A minibinder for a bacterial KaiB domain-containing protein

Let's begin with the surface the binder covers on our target, a bacterial KaiB domain-containing protein. It consists of an exposed strand, a neighbouring helix and nearby loops, some hydrophobic and some acidic. The 64-residue binder lays its fourth strand alongside the target's strand and rests its sheet against the helix.

Here is the target: MCKQYQLKLYVTGDTPRSQRAIANLYRICDQELPGQYQITVIDVTKSPQLAEAEHILVTPTLIKEFPNPVQRIVGDLSDTETVLWGLNIGISFKQD

And here is the starting binder: PEIKYKRDGNRVIFTVDGLTFPLKREKGEINAYLIYPEDVEISAEKLYYYKDIVYEKFLKIINQ

Modelled complex:
Amino acid sequence: MCKQYQLKLYVTGDTPRSQRAIANLYRICDQELPGQYQITVIDVTKSPQLAEAEHILVTPTLIKEFPNPVQRIVGDLSDTETVLWGLNIGISFKQD
Amino acid sequence: PEIKYKRDGNRVIFTVDGLTFPLKREKGEINAYLIYPEDVEISAEKLYYYKDIVYEKFLKIINQ
């Protein structure tokens, strides 16, 4: 239960774009972090003060809040390797 | 600030002002992401300014 990946995904409205981003994130996490993640989906139209407090400028925005370092990814989350690399999740890639 | 990049196969990774823009072309489509740490300040103006520049640079790189 401890040291799970804590992920927040900010989306705008209940749209096909939002649904794809959500589906992509769960797919990646089920494949790469089975049983080791917690995802919270936040719709900025329903929680505008929260989106403002987090400085969400565009959606979809994915934030890995735990473990450190905290990283943010903007994009549709379709490319598994880019998402894992950008969040430094699970698989070590050679980085320069 | 200078925009630096590194090509990794069909992906080009641009960095500027603590922002990382991985761009990749697959099957005729260009996928663009923005990755940045919590402590980097970003504004809509900065984001769109750099997004346009890295997109143009990407097209030049992959069309050579």

All the structures and binding effects we discuss are computed, and none is measured. Each variant is made from the best design so far, which we call the parent sequence, and is compared with it. Changes are always in the binder.

1. We start with K to N at position 24 and S to I at position 43. K24, on the third strand, forms a salt bridge with target D79, while S43, in a loop, grazes target L57. With the parent sequence as the baseline, the pair sharply lowers predicted affinity. The binder can no longer be placed reliably, so we have no new contacts to read. Losing the salt bridge or crowding the loop could be responsible.

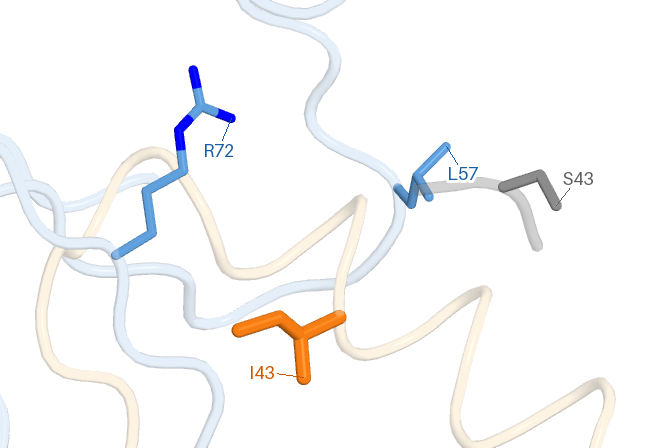
S to I at position 43, overlaid on the earlier design's pose, with the old side chain gray, the new one orange, and target L57 and R72 blue. Only one of the repeated predictions is pictured each time, with dashes for its possible hydrogen bonds; the text follows the consensus of the predictions, so the two can differ.

2. Next come L to F at position 34 and P to E at position 37, both on the fourth strand. L34 pairs its backbone with target V74 and packs against it; P37 brushes target V70 and Q71. The result is a predicted affinity loss. F34 keeps the leucine's contacts, E37 stays peripheral, and binder K24 now leans on target D79, so the contacts don't explain the decline.

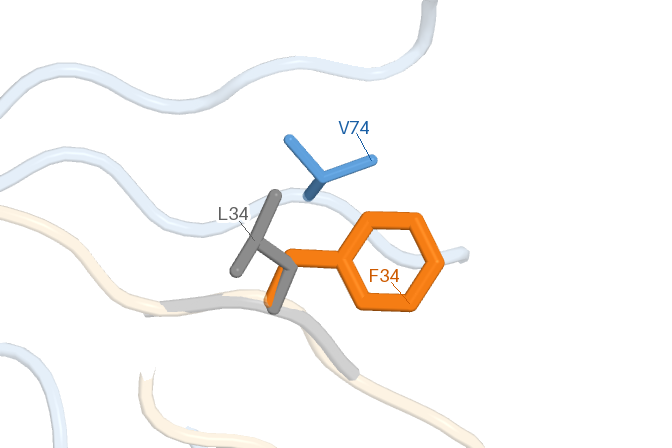
L to F at position 34, beside target V74.

3. Now take P to V at position 22 and K to M at position 51. P22, on the third strand, rests against target T82 and W85; K51, in the helix, has no lasting target contact. This pair is worth a look, because it improves predicted binding. In this model V22 packs only against T82, and binder Y33 loses touch with target L77. Valine generally suits a strand better than proline, which may help, though neither change is tested alone. Both carry forward.

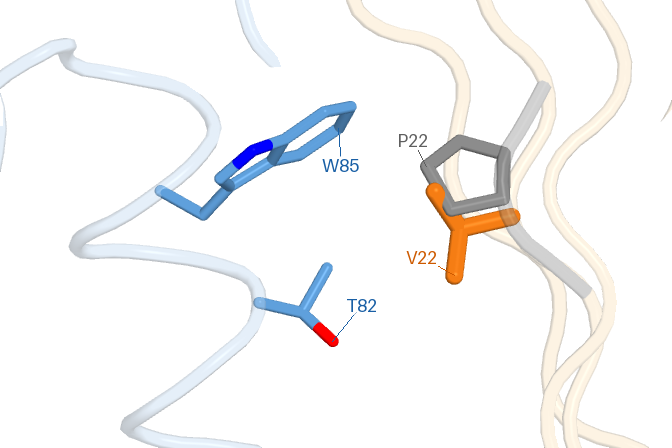
P to V at position 22, with target T82 and W85.

4. Here we have I to R at position 35, where the fourth-strand isoleucine nestles against target I73, W85 and G86. The thing to know about this change is that it greatly weakens the modelled interaction. No dependable bound arrangement emerges. The likely reason is that a long, charged side chain fits poorly into the hydrophobic patch between the target's strand and helix.

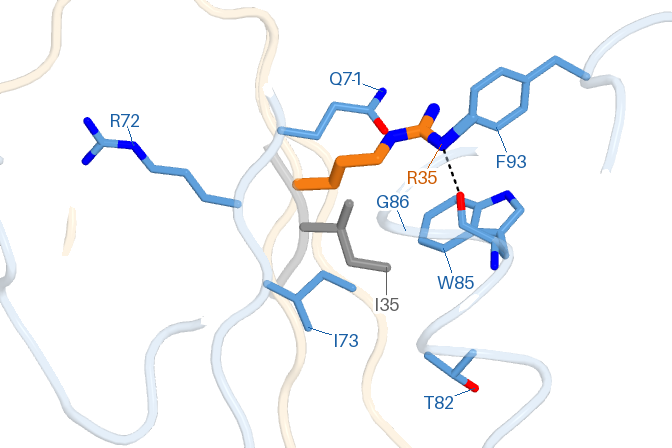
I to R at position 35, among target residues including I73, W85 and G86.

5. This variant combines L to D at position 34 with A to I at position 44. L34 lies against target V74, and A44, in the helix, just reaches target L57. Given these changes, we would expect greatly diminished binding. The binder's placement becomes uncertain. Putting a charge against the hydrophobic V74 is a plausible cause, although position 44 may contribute.

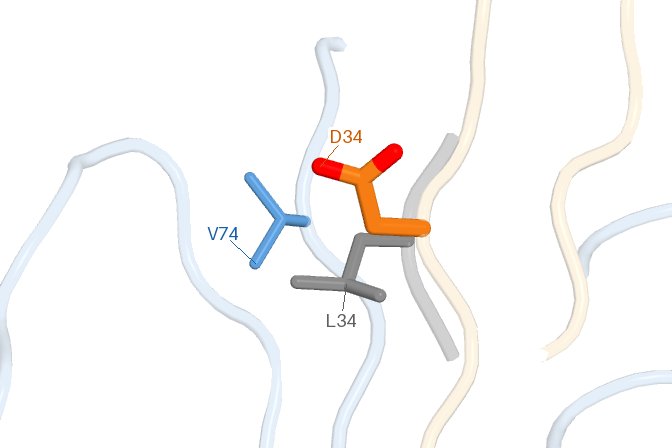
L to D at position 34, next to target V74.

6. Consider Y to T at position 33, on the fourth strand. The tyrosine lies against target G75, D79 and T82, and hydrogen-bonds to D76, S78 and the backbone of S78 and D79. This change is expected to raise affinity, and it joins the parent sequence. T33 retains only the packing against T82, but binder N31 now hydrogen-bonds to target D76 and S78. Perhaps the small, strand-friendly threonine lets its neighbour settle against that loop.

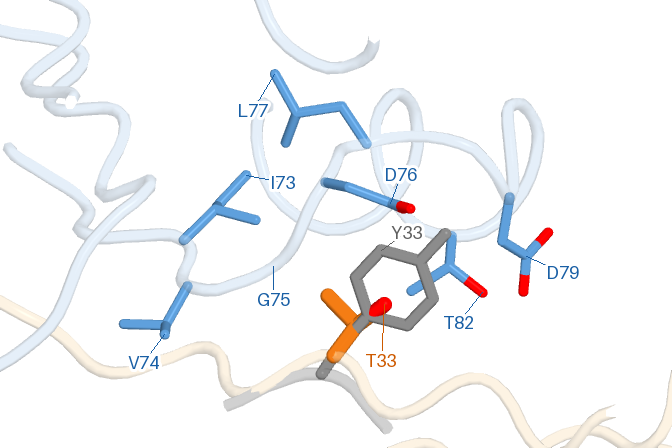
Y to T at position 33, with target residues including G75, D76, D79 and T82.

7. We turn to R to N at position 11 and T to M at position 33. R11, on the second strand, currently makes salt bridges with target D79 and E81 and a hydrogen bond to T82, which binder T33 also touches. Relative to the parent sequence, predicted affinity falls steeply. M33 reaches target I73, L77, D79, T82 and V83, but N11 merely skims target K94, and binder N31 loses its hydrogen bonds. The extra packing apparently cannot replace the polar network.

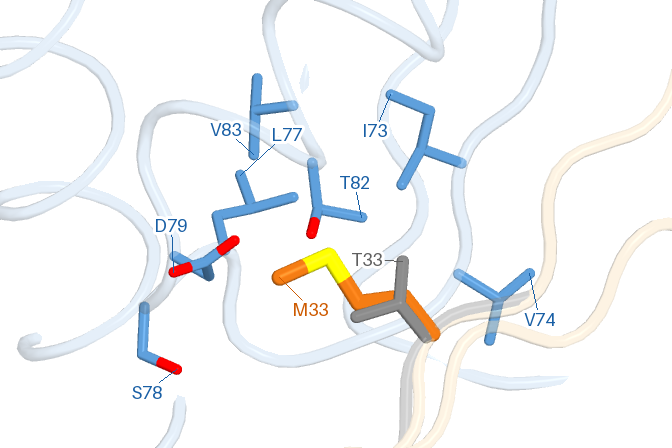
T to M at position 33, with target residues including I73, L77, T82 and V83.

8. Next are E to D at position 38 and A to K at position 44. E38, in a loop, has a backbone hydrogen bond and packing with target V70, plus a salt bridge to target R72; A44 grazes target L57. This variant gives a predicted affinity gain, and both changes carry forward. D38 keeps the same contacts, while K44 only brushes target L57 and V58. A shorter acid might hold the salt bridge with less loss of flexibility, but the contacts don't identify which change helps.

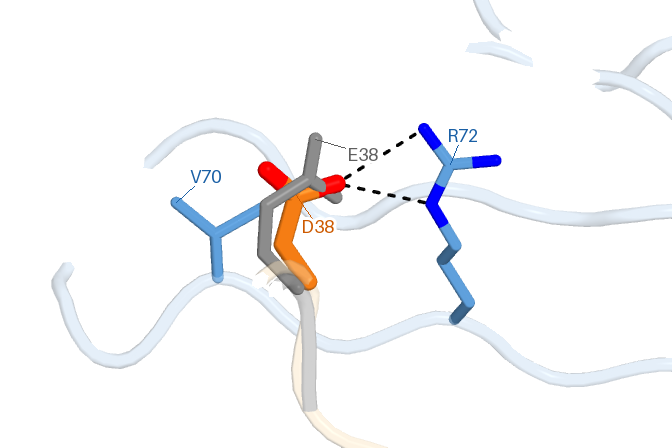
E to D at position 38, with target V70 and R72.

9. Now we pair N to H at position 31 with Y to L at position 36, both on the fourth strand. N31 hydrogen-bonds to target D76 and S78; Y36 pairs backbones with target R72 and lies against it. These changes deserve a look, because they severely impair predicted binding. H31 holds S78 but loses D76, L36 keeps only its backbone bond, and binder D38 loses its backbone bond to target V70. The paired strand may be loosening at both ends.

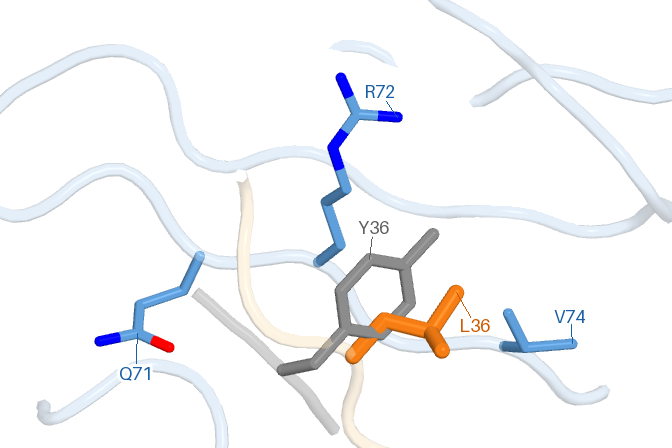
Y to L at position 36, with target Q71, R72 and V74.

10. N to H at position 31 appears again, now with Y to W at position 36. As before, N31 engages target D76 and S78, and Y36 engages target R72. What to know here is that the modelled interaction weakens. H31 again loses D76, while W36 packs against target R72 and L57. Binder K24, K44 and L47 gain packing, but D38 loses its backbone bond to target V70 and its salt bridge. The milder decline than with leucine suggests that position 36 prefers an aromatic ring.

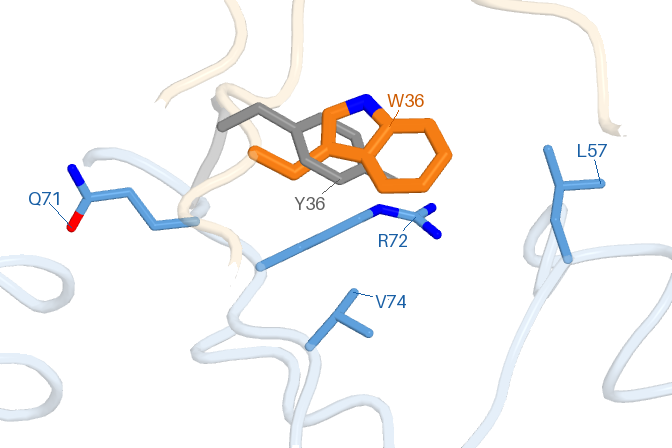
Y to W at position 36, with target L57, Q71, R72 and V74.

11. Take T to S at position 20 and K to Q at position 46. T20, on the third strand, touches target W85; K46, in the helix, has no consistent partner on the target. Given this pair, we would expect essentially unaltered binding, and the parent sequence stays. S20 still meets W85, so threonine's methyl group seems dispensable.

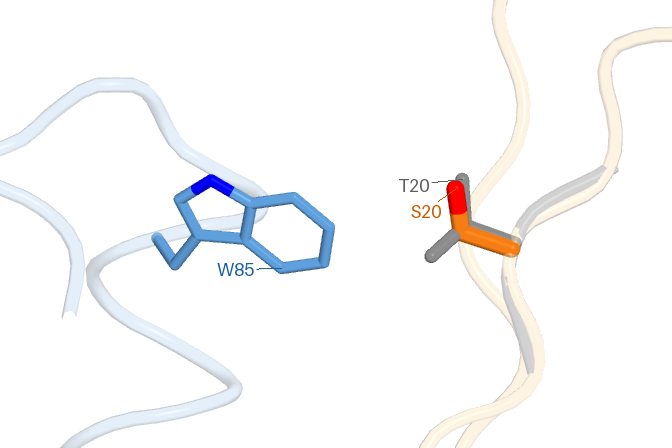
T to S at position 20, beside target W85.

12. Here is L to K at position 34, replacing the leucine that pairs with and packs against target V74. This change is expected to lower affinity drastically. The prediction finds no trustworthy placement for the binder. Lysine has the same backbone groups to offer, so the trouble probably lies in exchanging a hydrophobic side chain for a charged one.

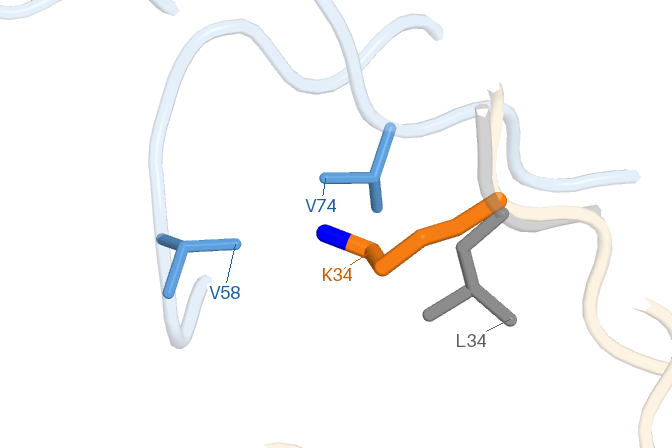
L to K at position 34, overlaid on the earlier design's pose, with target V58 and V74.

13. We move to A to S at position 32 and I to V at position 35. A32, on the fourth strand, lightly touches target V74 and G75; I35 sits against target I73, W85 and G86. Predicted affinity stays about at the parent sequence's baseline, and neither change is kept. Both new residues preserve those contacts. Elsewhere, binder K24 gains packing with target D79, and binder R11 loses its hydrogen bond to target T82. Valine, also hydrophobic and branched, appears to be an adequate substitute.

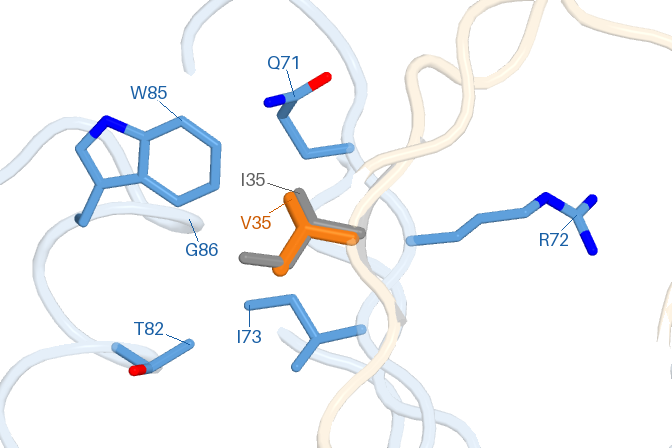
I to V at position 35, with target residues including I73, W85 and G86.

14. Now comes L to N at position 34, again replacing the leucine against target V74. The outcome is a large predicted affinity loss, with no reliable picture of the complex. Asparagine is neutral and close to leucine in size, so charge alone cannot explain this position. Together with aspartate and lysine, it points to a need for hydrophobic packing.

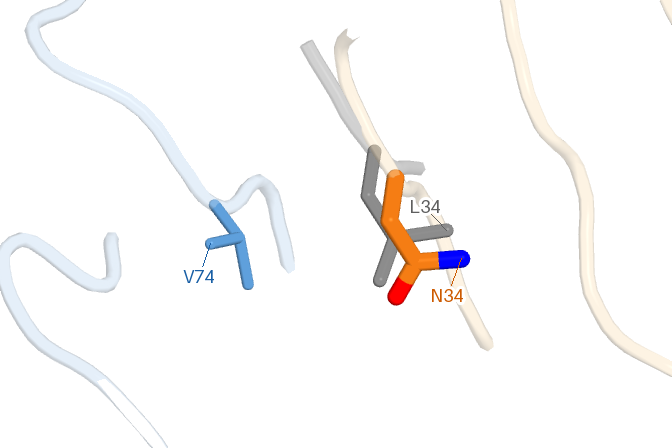
L to N at position 34, beside target V74.

15. This variant has K to F at position 24 and I to V at position 35. By now K24 only grazes target D79, while I35 still contacts target I73, W85 and G86. It is worth a look, because predicted binding hardly moves, leaving the parent sequence in place. F24 rests against D79, and V35 keeps I73 and W85. The hydrogen bonds from binder R11 to target T82 and binder N31 to target D76 disappear. At this stage, position 24 seems not to need its charge.

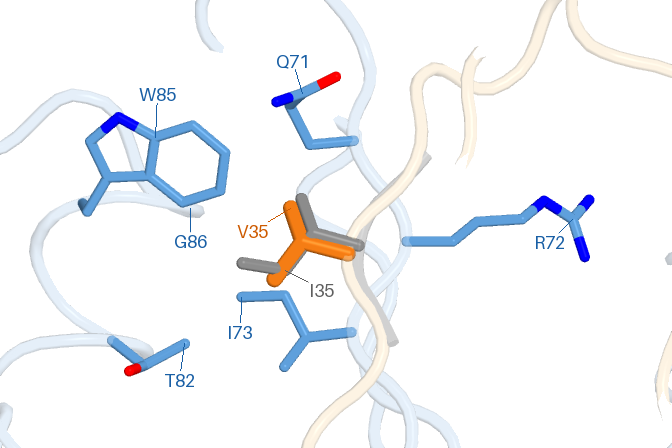
I to V at position 35, with target residues including I73, T82 and W85.

16. Consider Y to D at position 48, a helix residue in glancing contact with target V58. The thing to know is that this leaves the computed interaction about the same, and it is not kept. D48 makes no persistent target contact, while binder K44 settles against target L57. Position 48 is probably too peripheral to matter much.

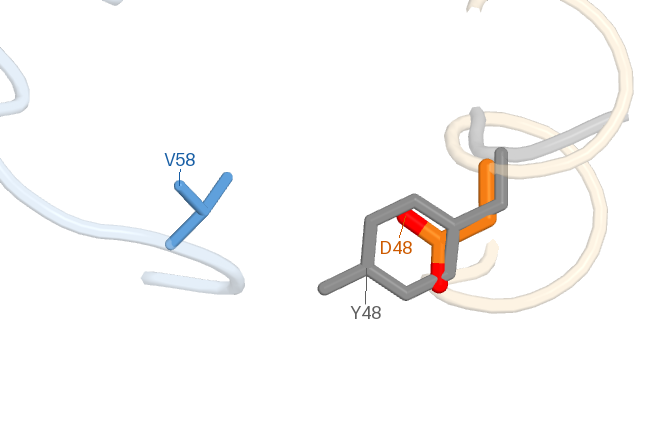
Y to D at position 48, with target V58.

17. Next we have A to I at position 32 and T to N at position 33. A32 skims target V74 and G75, and T33 rests against target T82. Given these changes, we would expect diminished binding. I32 remains marginal, while N33 keeps T82 and adds a hydrogen bond to the backbone of V74. These contacts offer no explanation, though asparagine's weaker preference for strands might contribute.

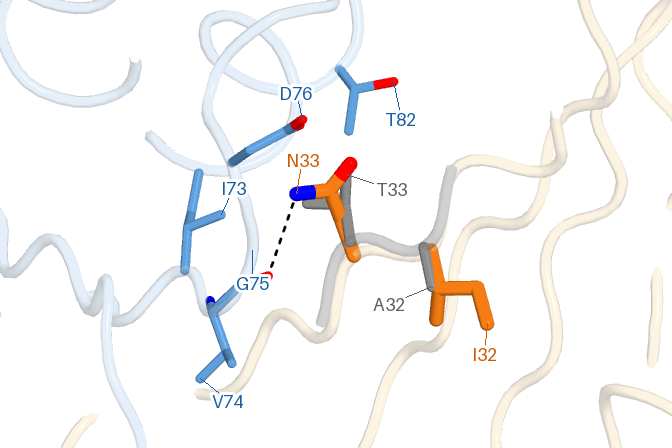
T to N at position 33 and A to I at position 32, with target residues including V74, G75 and T82.

18. Here are I to V at position 42, in a loop, and K to M at position 44. Both old residues brush target L57, and K44 also brushes target V58. The pair is expected to leave affinity roughly intact, and it is not adopted. V42 now packs against L57, and M44 against L57 and V58, suggesting that closer contact with this loop adds little.

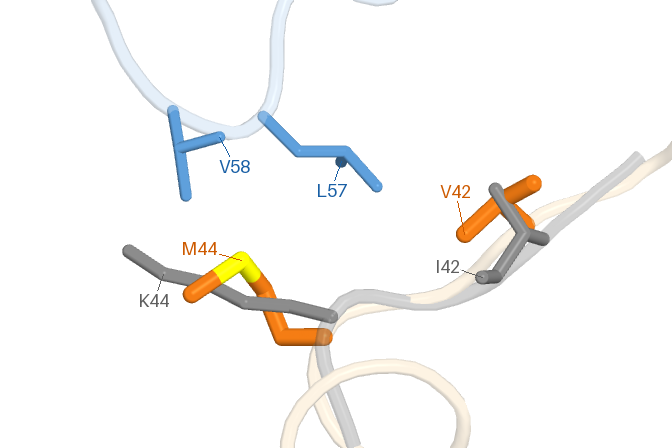
K to M at position 44 and I to V at position 42, with target L57 and V58.

The best design overall is therefore variant 8, which carries V22, T33, D38, K44 and M51. It is predicted to bind far better than the starting binder, and its interface is modelled with confidence.

Here is its sequence: PEIKYKRDGNRVIFTVDGLTFVLKREKGEINATLIYPDDVEISKEKLYYYMDIVYEKFLKIINQ

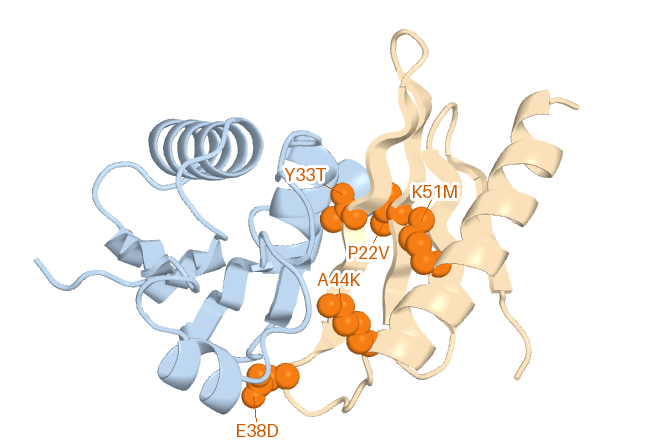
The whole final complex, with the target pale blue, the binder pale orange, and side chains that differ from the start as orange spheres.

So what does this target want? The predictions favor backbone pairing from binder positions 34, 36 and 38 to target V74, R72 and V70. Along that stretch they favor leucine at 34, a branched hydrophobic residue such as isoleucine or valine at 35, tyrosine at 36, and an acid at 38 facing target R72. Binder I13, T20, V22 and I35 cover target W85, with serine tolerated at 20.

At the target's acidic loop and the start of its helix, the predictions favor a polar network: binder R11 reaching target D79, E81 and T82, and binder N31 reaching target D76 and S78, with a compact threonine at 33.

They argue most clearly against polar or charged residues at 34 and arginine at 35. They also caution against trading the polar network for extra packing, and show little reward for more contact with target L57 and V58.